# Reading a nanobody interface on a PapB/FocB family regulator

Our target is an Edwardsiella protein of the PapB/FocB family, transcriptional regulators of fimbrial expression. The site is mostly helical, with an acidic stretch, a basic stretch and exposed hydrophobic side chains in both. Every structure and binding outcome we will discuss is computed, not measured.

Here is the target: MNENRLSDRKHIDRFLYPGKVPIEHFEMLVELSGIRSKRVIMALERYLVGGEKRKTLCETNAVSLSYFSVKLKQLHNCSVLVMKLCPYYDFSLAKNKNDK

And here is the starting nanobody: QVQLQESGGGLVQAGGSLRLSCAASGSTSDIYRMGWYRQAPGKEREQVAGINGDDFANYADSVKGRFTISRDNDTVYLQMNSLKPEDTAVYYCAARKTPYYSYLRGYDYWGQGTQVTVSS

Predicted complex (target, then binder):
Amino acid sequence: MNENRLSDRKHIDRFLYPGKVPIEHFEMLVELSGIRSKRVIMALERYLVGGEKRKTLCETNAVSLSYFSVKLKQLHNCSVLVMKLCPYYDFSLAKNKNDK
Amino acid sequence: QVQLQESGGGLVQAGGSLRLSCAASGSTSDIYRMGWYRQAPGKEREQVAGINGDDFANYADSVKGRFTISRDNDTVYLQMNSLKPEDTAVYYCAARKTPYYSYLRGYDYWGQGTQVTVSS
């Protein structure tokens, strides 16, 4: 039996692997997170979208490893929260809006 | 105020190449990111490629390895190689001044678009 419950969230949360996050996915997470600093956004993009090594991108973007890690966790927490919200949305209603 | 002007569209046979240009004018000194979007008839507009101020570029999966975005001052280029009929669309240049993207608001500035048609 396929489960669409919260128990499957671990597998979905793993989609924030370095270099494997599509740019539109990254941009939506940044918008939700409220992160606005240019330097940290550039570093996070290079990491999640580009797959660059954490140490190297922090040196080239003038962002401390600790600050980067705090902001990366902030994006991860947003992703987790989005997954926790999914059961509250009725995708059949979303389809009906598009039928118009 | 920023104005964007695309050029370089046209008709090309499958497997061919085109190079699009987008010239930005006006108050351009604080543009953070420029990008290319496309819209085929009956489809939603989709992001193709983007480039930020340190020349870090990103691509949609459907064009990776075939398209290259580049920037020279206030002009952004999209080199499109190995074109397929599925690449047929109106291509739009877009620019924003913020380092973040507002998905609900979109980019701040848009060009008028240039038609790319790939015949089989």

Numbering is sequential along each chain, not by an antibody scheme. At the outset, the binder's CDR1 touches the target's Lys38 and Met42 and pairs with Glu27 and Glu45. CDR2 lies against Ile23, Met42, Glu45 and Arg46, while CDR3 runs from Glu27 to Ile41. Each round modifies the working design, meaning the best so far.

## Round 1: Y101I + L104G

For Y101I + L104G, predicted binding is much higher. In CDR3, Tyr101 rested against the target's Glu27 alone, whereas Ile101 also reaches Met28 and Glu31. Leu104 only grazed Glu31, but Gly104 hydrogen-bonds to it through the backbone.

The binder gives up hydrogen bonds from Asn58 and Ser102, and Tyr103's contact with Met28. Smaller side chains may let the loop settle against the helix, though we cannot divide the credit. Both substitutions enter the working design.

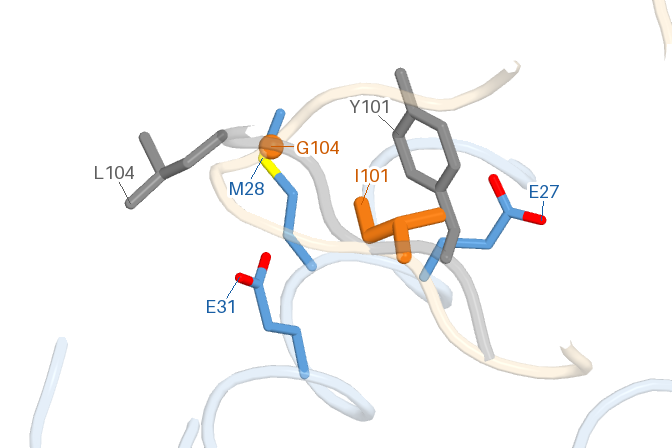
Y101I + L104G beside the target's Glu27, Met28 and Glu31, with old side chains gray, new ones orange and target residues blue. Each close-up shows one of several predicted models, with close polar atoms joined by dashes; a bond that most other predictions lack is treated as absent in the text.

## Round 2: Y32R

Carrying Y32R, the modelled complex appears far less stable than the working design. Tyr32, in CDR1, lies against the target's Lys38 and Met42, and with arginine there is no reliable placement of the binder. Losing the ring and putting a positive charge near a lysine could both hurt. Tyrosine stays.

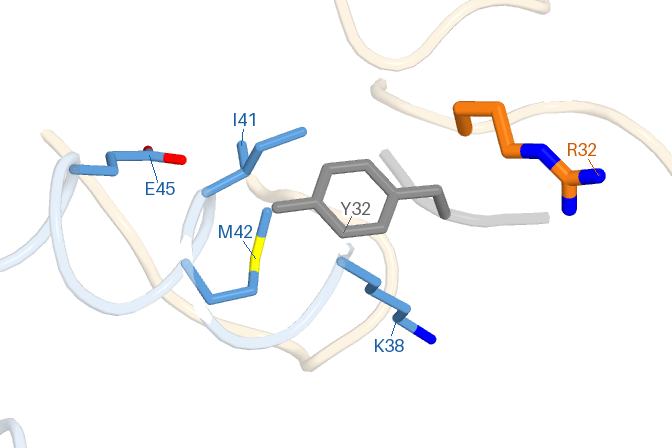
Y32R with the target's Lys38, Ile41, Met42 and Glu45.

## Round 3: I101R + S102T

I101R + S102T is expected to leave the complex about as strong as before. Arg101 covers the same target residues as isoleucine and adds a salt bridge to Glu31. Thr102, like serine, only brushes Glu31. An exposed salt bridge may merely repay the cost of shedding water and ordering a long side chain. We keep neither substitution.

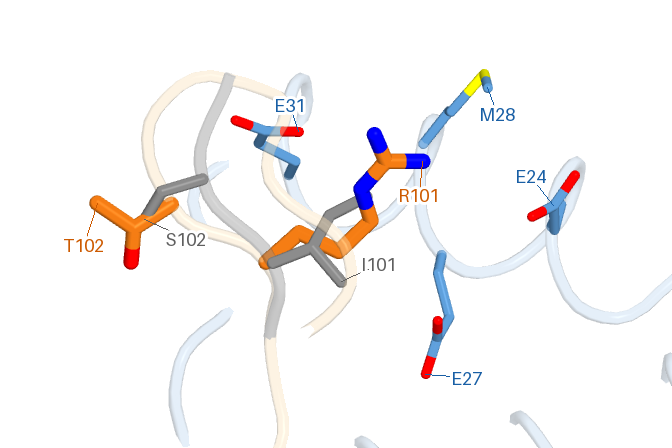
I101R + S102T with the target's Glu24, Glu27, Met28 and Glu31.

## Round 4: Y32M

With Y32M, predicted affinity is diminished. Met32 keeps the contacts with the target's Lys38 and Met42 and adds Ile41, but CDR3 rearranges. Tyr100 leaves Arg36 for Val30 and Glu31, Pro99 loses Lys38, and Ile101 loses Glu31, which gains a backbone hydrogen bond from Ser102. Perhaps the rigid ring supports the neighbouring loop better than a flexible chain does. We retain tyrosine.

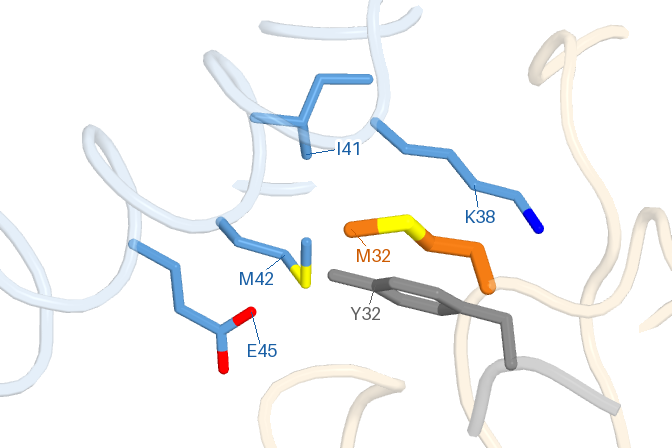
Y32M near the target's Lys38, Ile41, Met42 and Glu45.

## Round 5: S102T

Should S102T be made alone, recognition is predicted to continue essentially unaltered. Either side chain hardly meets the target's Glu31, so the extra methyl group seems to have little to do. The working design is unchanged.

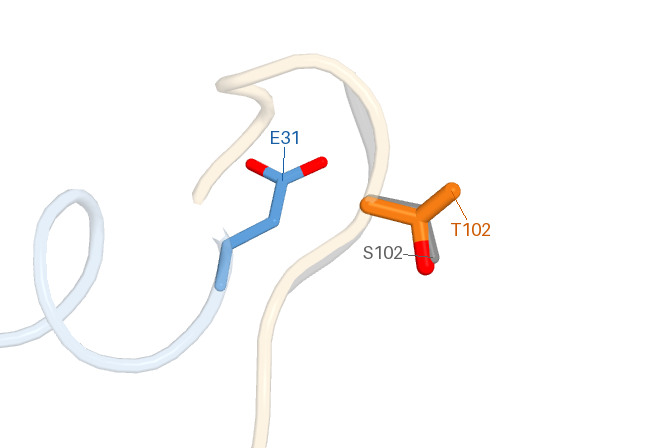
S102T beside the target's Glu31.

## Round 6: D54T + F56L

For D54T + F56L, computed affinity shows a steep decline. In CDR2, Asp54 held the target's Arg46 by a salt bridge and a backbone hydrogen bond. Thr54 loses both, keeping only the contact with Met42. Leu56 touches Glu45, Arg46 and Gly50, just as phenylalanine did. The lost charge pair is the likelier cause, but the missing ring may matter too. We drop both.

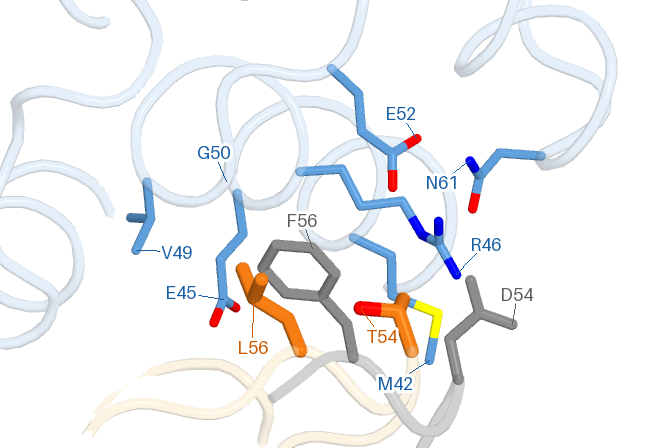
D54T + F56L with target residues including Met42, Glu45, Arg46 and Gly50.

## Round 7: Y32N

For Y32N, predicted binding is much lower, and the binder finds no dependable orientation. Asparagine is uncharged, so repulsion cannot be the whole story at this position. A small polar group presumably cannot replace the broad surface that Tyr32 offers the target's Lys38 and Met42. Tyrosine remains.

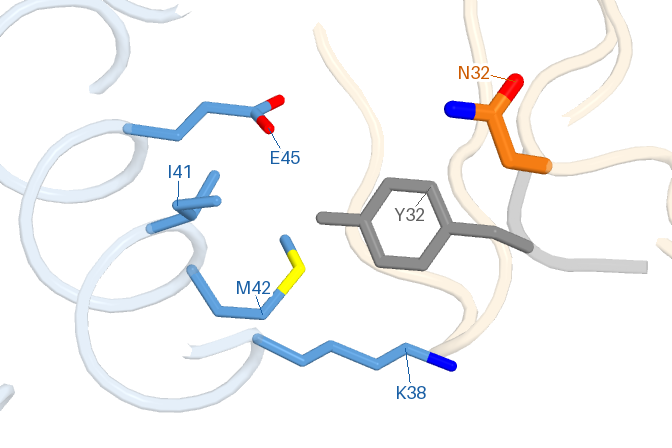
Y32N alongside the target's Lys38, Ile41, Met42 and Glu45.

## Round 8: N52R + S102T

Carrying N52R + S102T, the modelled complex appears more stable than the working design. Asn52, in CDR2, made a hydrogen bond to the target's Glu45. Arg52 forms a salt bridge there, lies along Met42 and Glu45, and hydrogen-bonds to the Met42 backbone. These gains apparently outweigh the nearby positive charge of the target's Arg46.

Thr102 still only skims Glu31, and it was neutral alone in round 5, so arginine probably supplies the benefit. Both substitutions go forward.

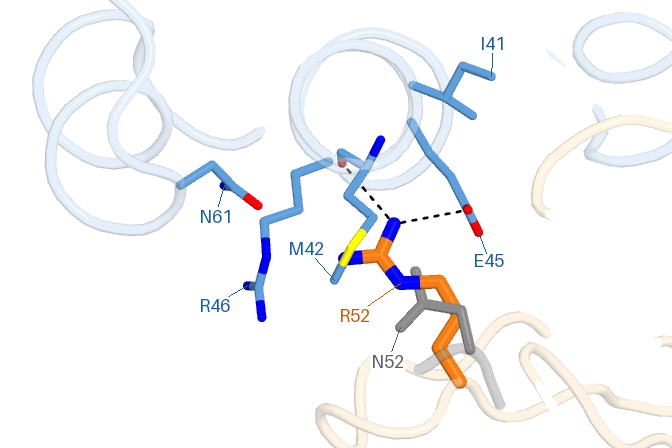
N52R with the target's Ile41, Met42, Glu45 and Arg46.

## Round 9: R52E

R52E is expected to weaken the complex severely. No trustworthy bound arrangement emerges. Glutamate might seem a partner for the target's Arg46, but it would face Glu45 with like charge and could not donate arginine's hydrogen bond to Met42. We keep Arg52.

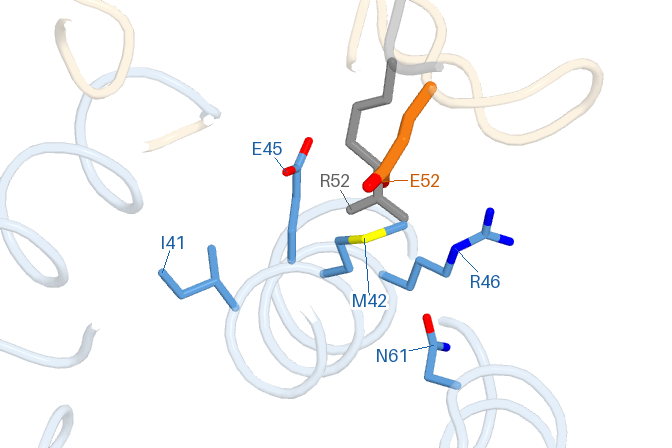
R52E near the target's Ile41, Met42, Glu45 and Arg46.

## Round 10: R33D

With R33D, predicted affinity is greatly diminished. Arg33, in CDR1, forms salt bridges to both Glu27 and Glu45 on the target. Aspartate would put a negative charge between those acids, which may be why the binder has no convincing placement. Arginine stays.

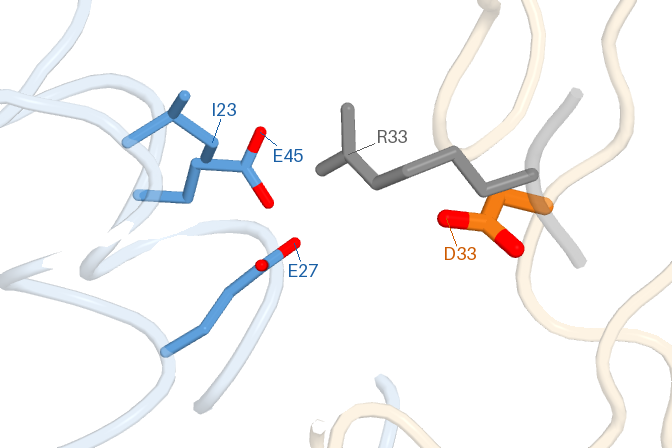
R33D with the target's Ile23, Glu27 and Glu45.

## Round 11: I101H

Should I101H be made, recognition is predicted to deteriorate sharply. His101 keeps the target's Glu27 and Met28, hydrogen-bonds to Glu27, and trades Glu31 for Glu24. Elsewhere in the binder, Tyr37 bonds to Glu24, Tyr100 gains Val30 and Glu31, and Pro99 loses Lys38.

Isoleucine and arginine both spanned Glu27, Met28 and Glu31, so that fit may be what counts, although the contacts do not explain so large a drop. We retain Ile101.

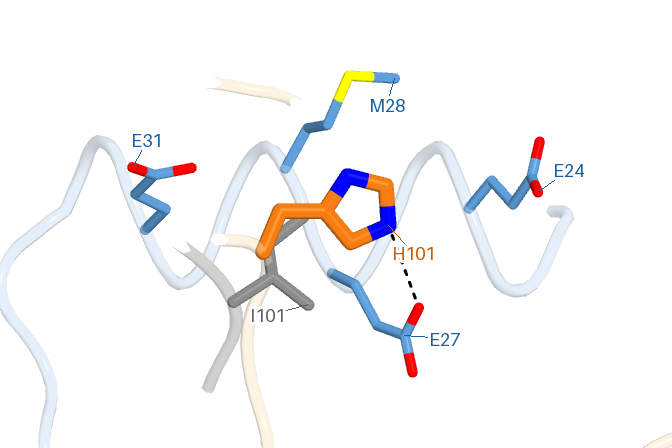
I101H against the target's Glu24, Glu27, Met28 and Glu31.

## Round 12: R33I

For R33I, computed affinity shows a large decline, with no reliable bound structure. Isoleucine brings no negative charge, yet it cannot pair with the target's Glu27 or Glu45. Together with round 10, this suggests that the position needs arginine's reach and positive charge. Arg33 remains.

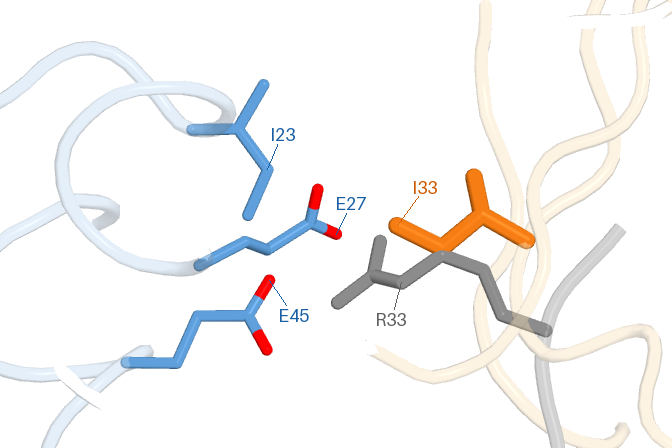
R33I near the target's Ile23, Glu27 and Glu45.

## Round 13: Y32L + P99S

For Y32L + P99S, predicted binding is much lower, and the binder's position is uncertain. We remove the ring lying on the target's Lys38 and Met42, along with a CDR3 proline resting on Lys38 and Ile41. Serine may also loosen the loop. Since other substitutions of Tyr32 already cost something alone, proline's share is unknown. Neither change is kept.

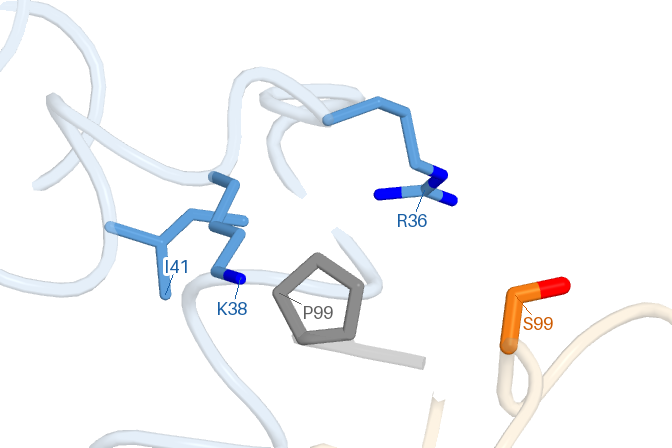
P99S, laid onto the earlier design's pose, with the target's Arg36, Lys38 and Ile41.

## Round 14: G106H

Carrying G106H, the modelled complex appears more stable than the working design. Gly106, in CDR3, had no consistent contact with the target. His106 leans on Glu24 and hydrogen-bonds to Glu27. The binder's framework joins in, with Tyr37 touching and hydrogen-bonding to Glu24, and Gln47 meeting Ile23.

Histidine reached these same glutamates from position 101. Here it displaces no contacting side chain, which may explain the different result. We carry it forward.

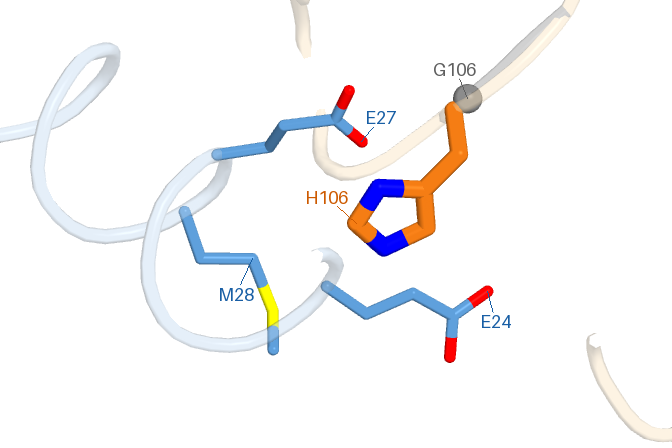
G106H beside the target's Glu24, Glu27 and Met28.

## Round 15: Y32I + P99G

Y32I + P99G is expected to weaken the complex greatly, and no credible docking results. Isoleucine lacks the flat face that Tyr32 presents to the target's Lys38 and Met42. Glycine removes Pro99's surface against Lys38 and Ile41 and frees the backbone. Either could be responsible, and we discard both.

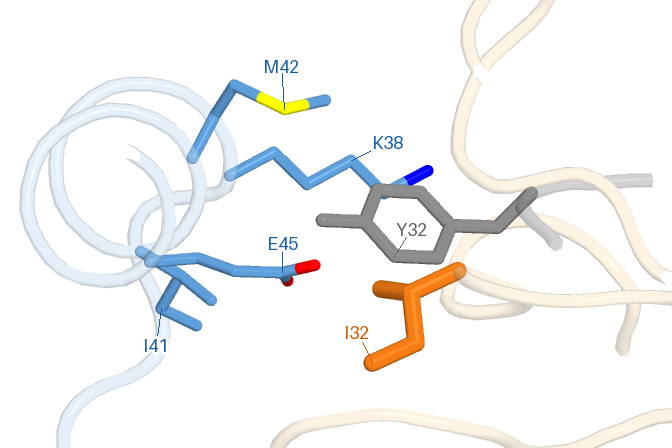
Y32I with the target's Lys38, Ile41, Met42 and Glu45.

## Round 16: N58D + I101Q

With N58D + I101Q, predicted affinity is much diminished. In CDR2, Asp58 keeps asparagine's contact with the target's Ile23 but brings a negative charge close to Glu45. Gln101 abandons Glu27 and Met28 and scarcely reaches Glu31. The binder's Tyr100 loses Ile41, while Tyr32 gains a hydrogen bond to Glu45. Repulsion and lost packing are both plausible causes, and we keep neither substitution.

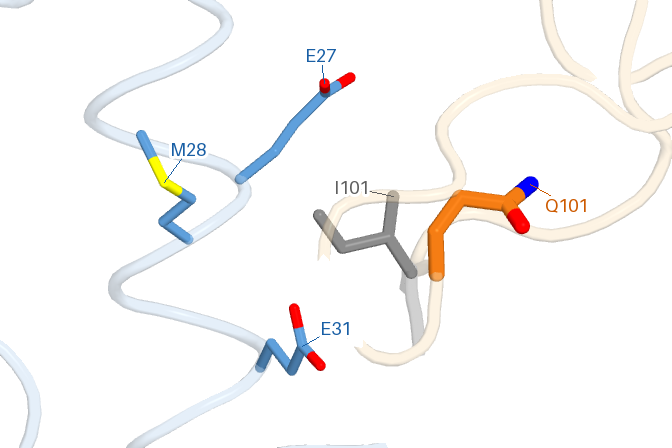
I101Q with the target's Glu27, Met28 and Glu31.

## What this target wants from a binder

The best design is the one from round 14, carrying N52R + Y101I + S102T + L104G + G106H. It is predicted to bind far better than the start, with a confidently modelled interface.

Here is its sequence: QVQLQESGGGLVQAGGSLRLSCAASGSTSDIYRMGWYRQAPGKEREQVAGIRGDDFANYADSVKGRFTISRDNDTVYLQMNSLKPEDTAVYYCAARKTPYITYGRHYDYWGQGTQVTVSS

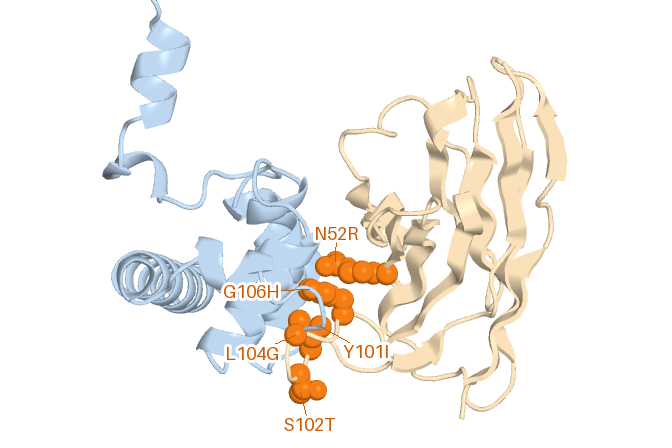
The final complex, with the target pale blue, the binder pale orange and side chains that differ from the start as orange spheres.

The predictions favor charges matched to their immediate neighbours. The binder's Arg33 and Arg52 pair with the target's Glu45, Arg33 and Arg96 with Glu27, and Asp54, beside the packing ring of Phe56, with Arg46.

They also favor close fit. That means tyrosine at binder position 32 over the target's Lys38 and Met42, probably with Pro99 nearby, and isoleucine or arginine at 101 across Glu27, Met28 and Glu31. Glycine at 104 offers Glu31 a backbone hydrogen bond, and histidine at 106 extends the interface toward Glu24. Position 102 accepts serine or threonine.

The predictions argue against replacing Tyr32 or Arg33, placing acids near the target's Glu45, and using histidine at 101. They also give us reason to distrust a new polar contact gained at the expense of existing packing.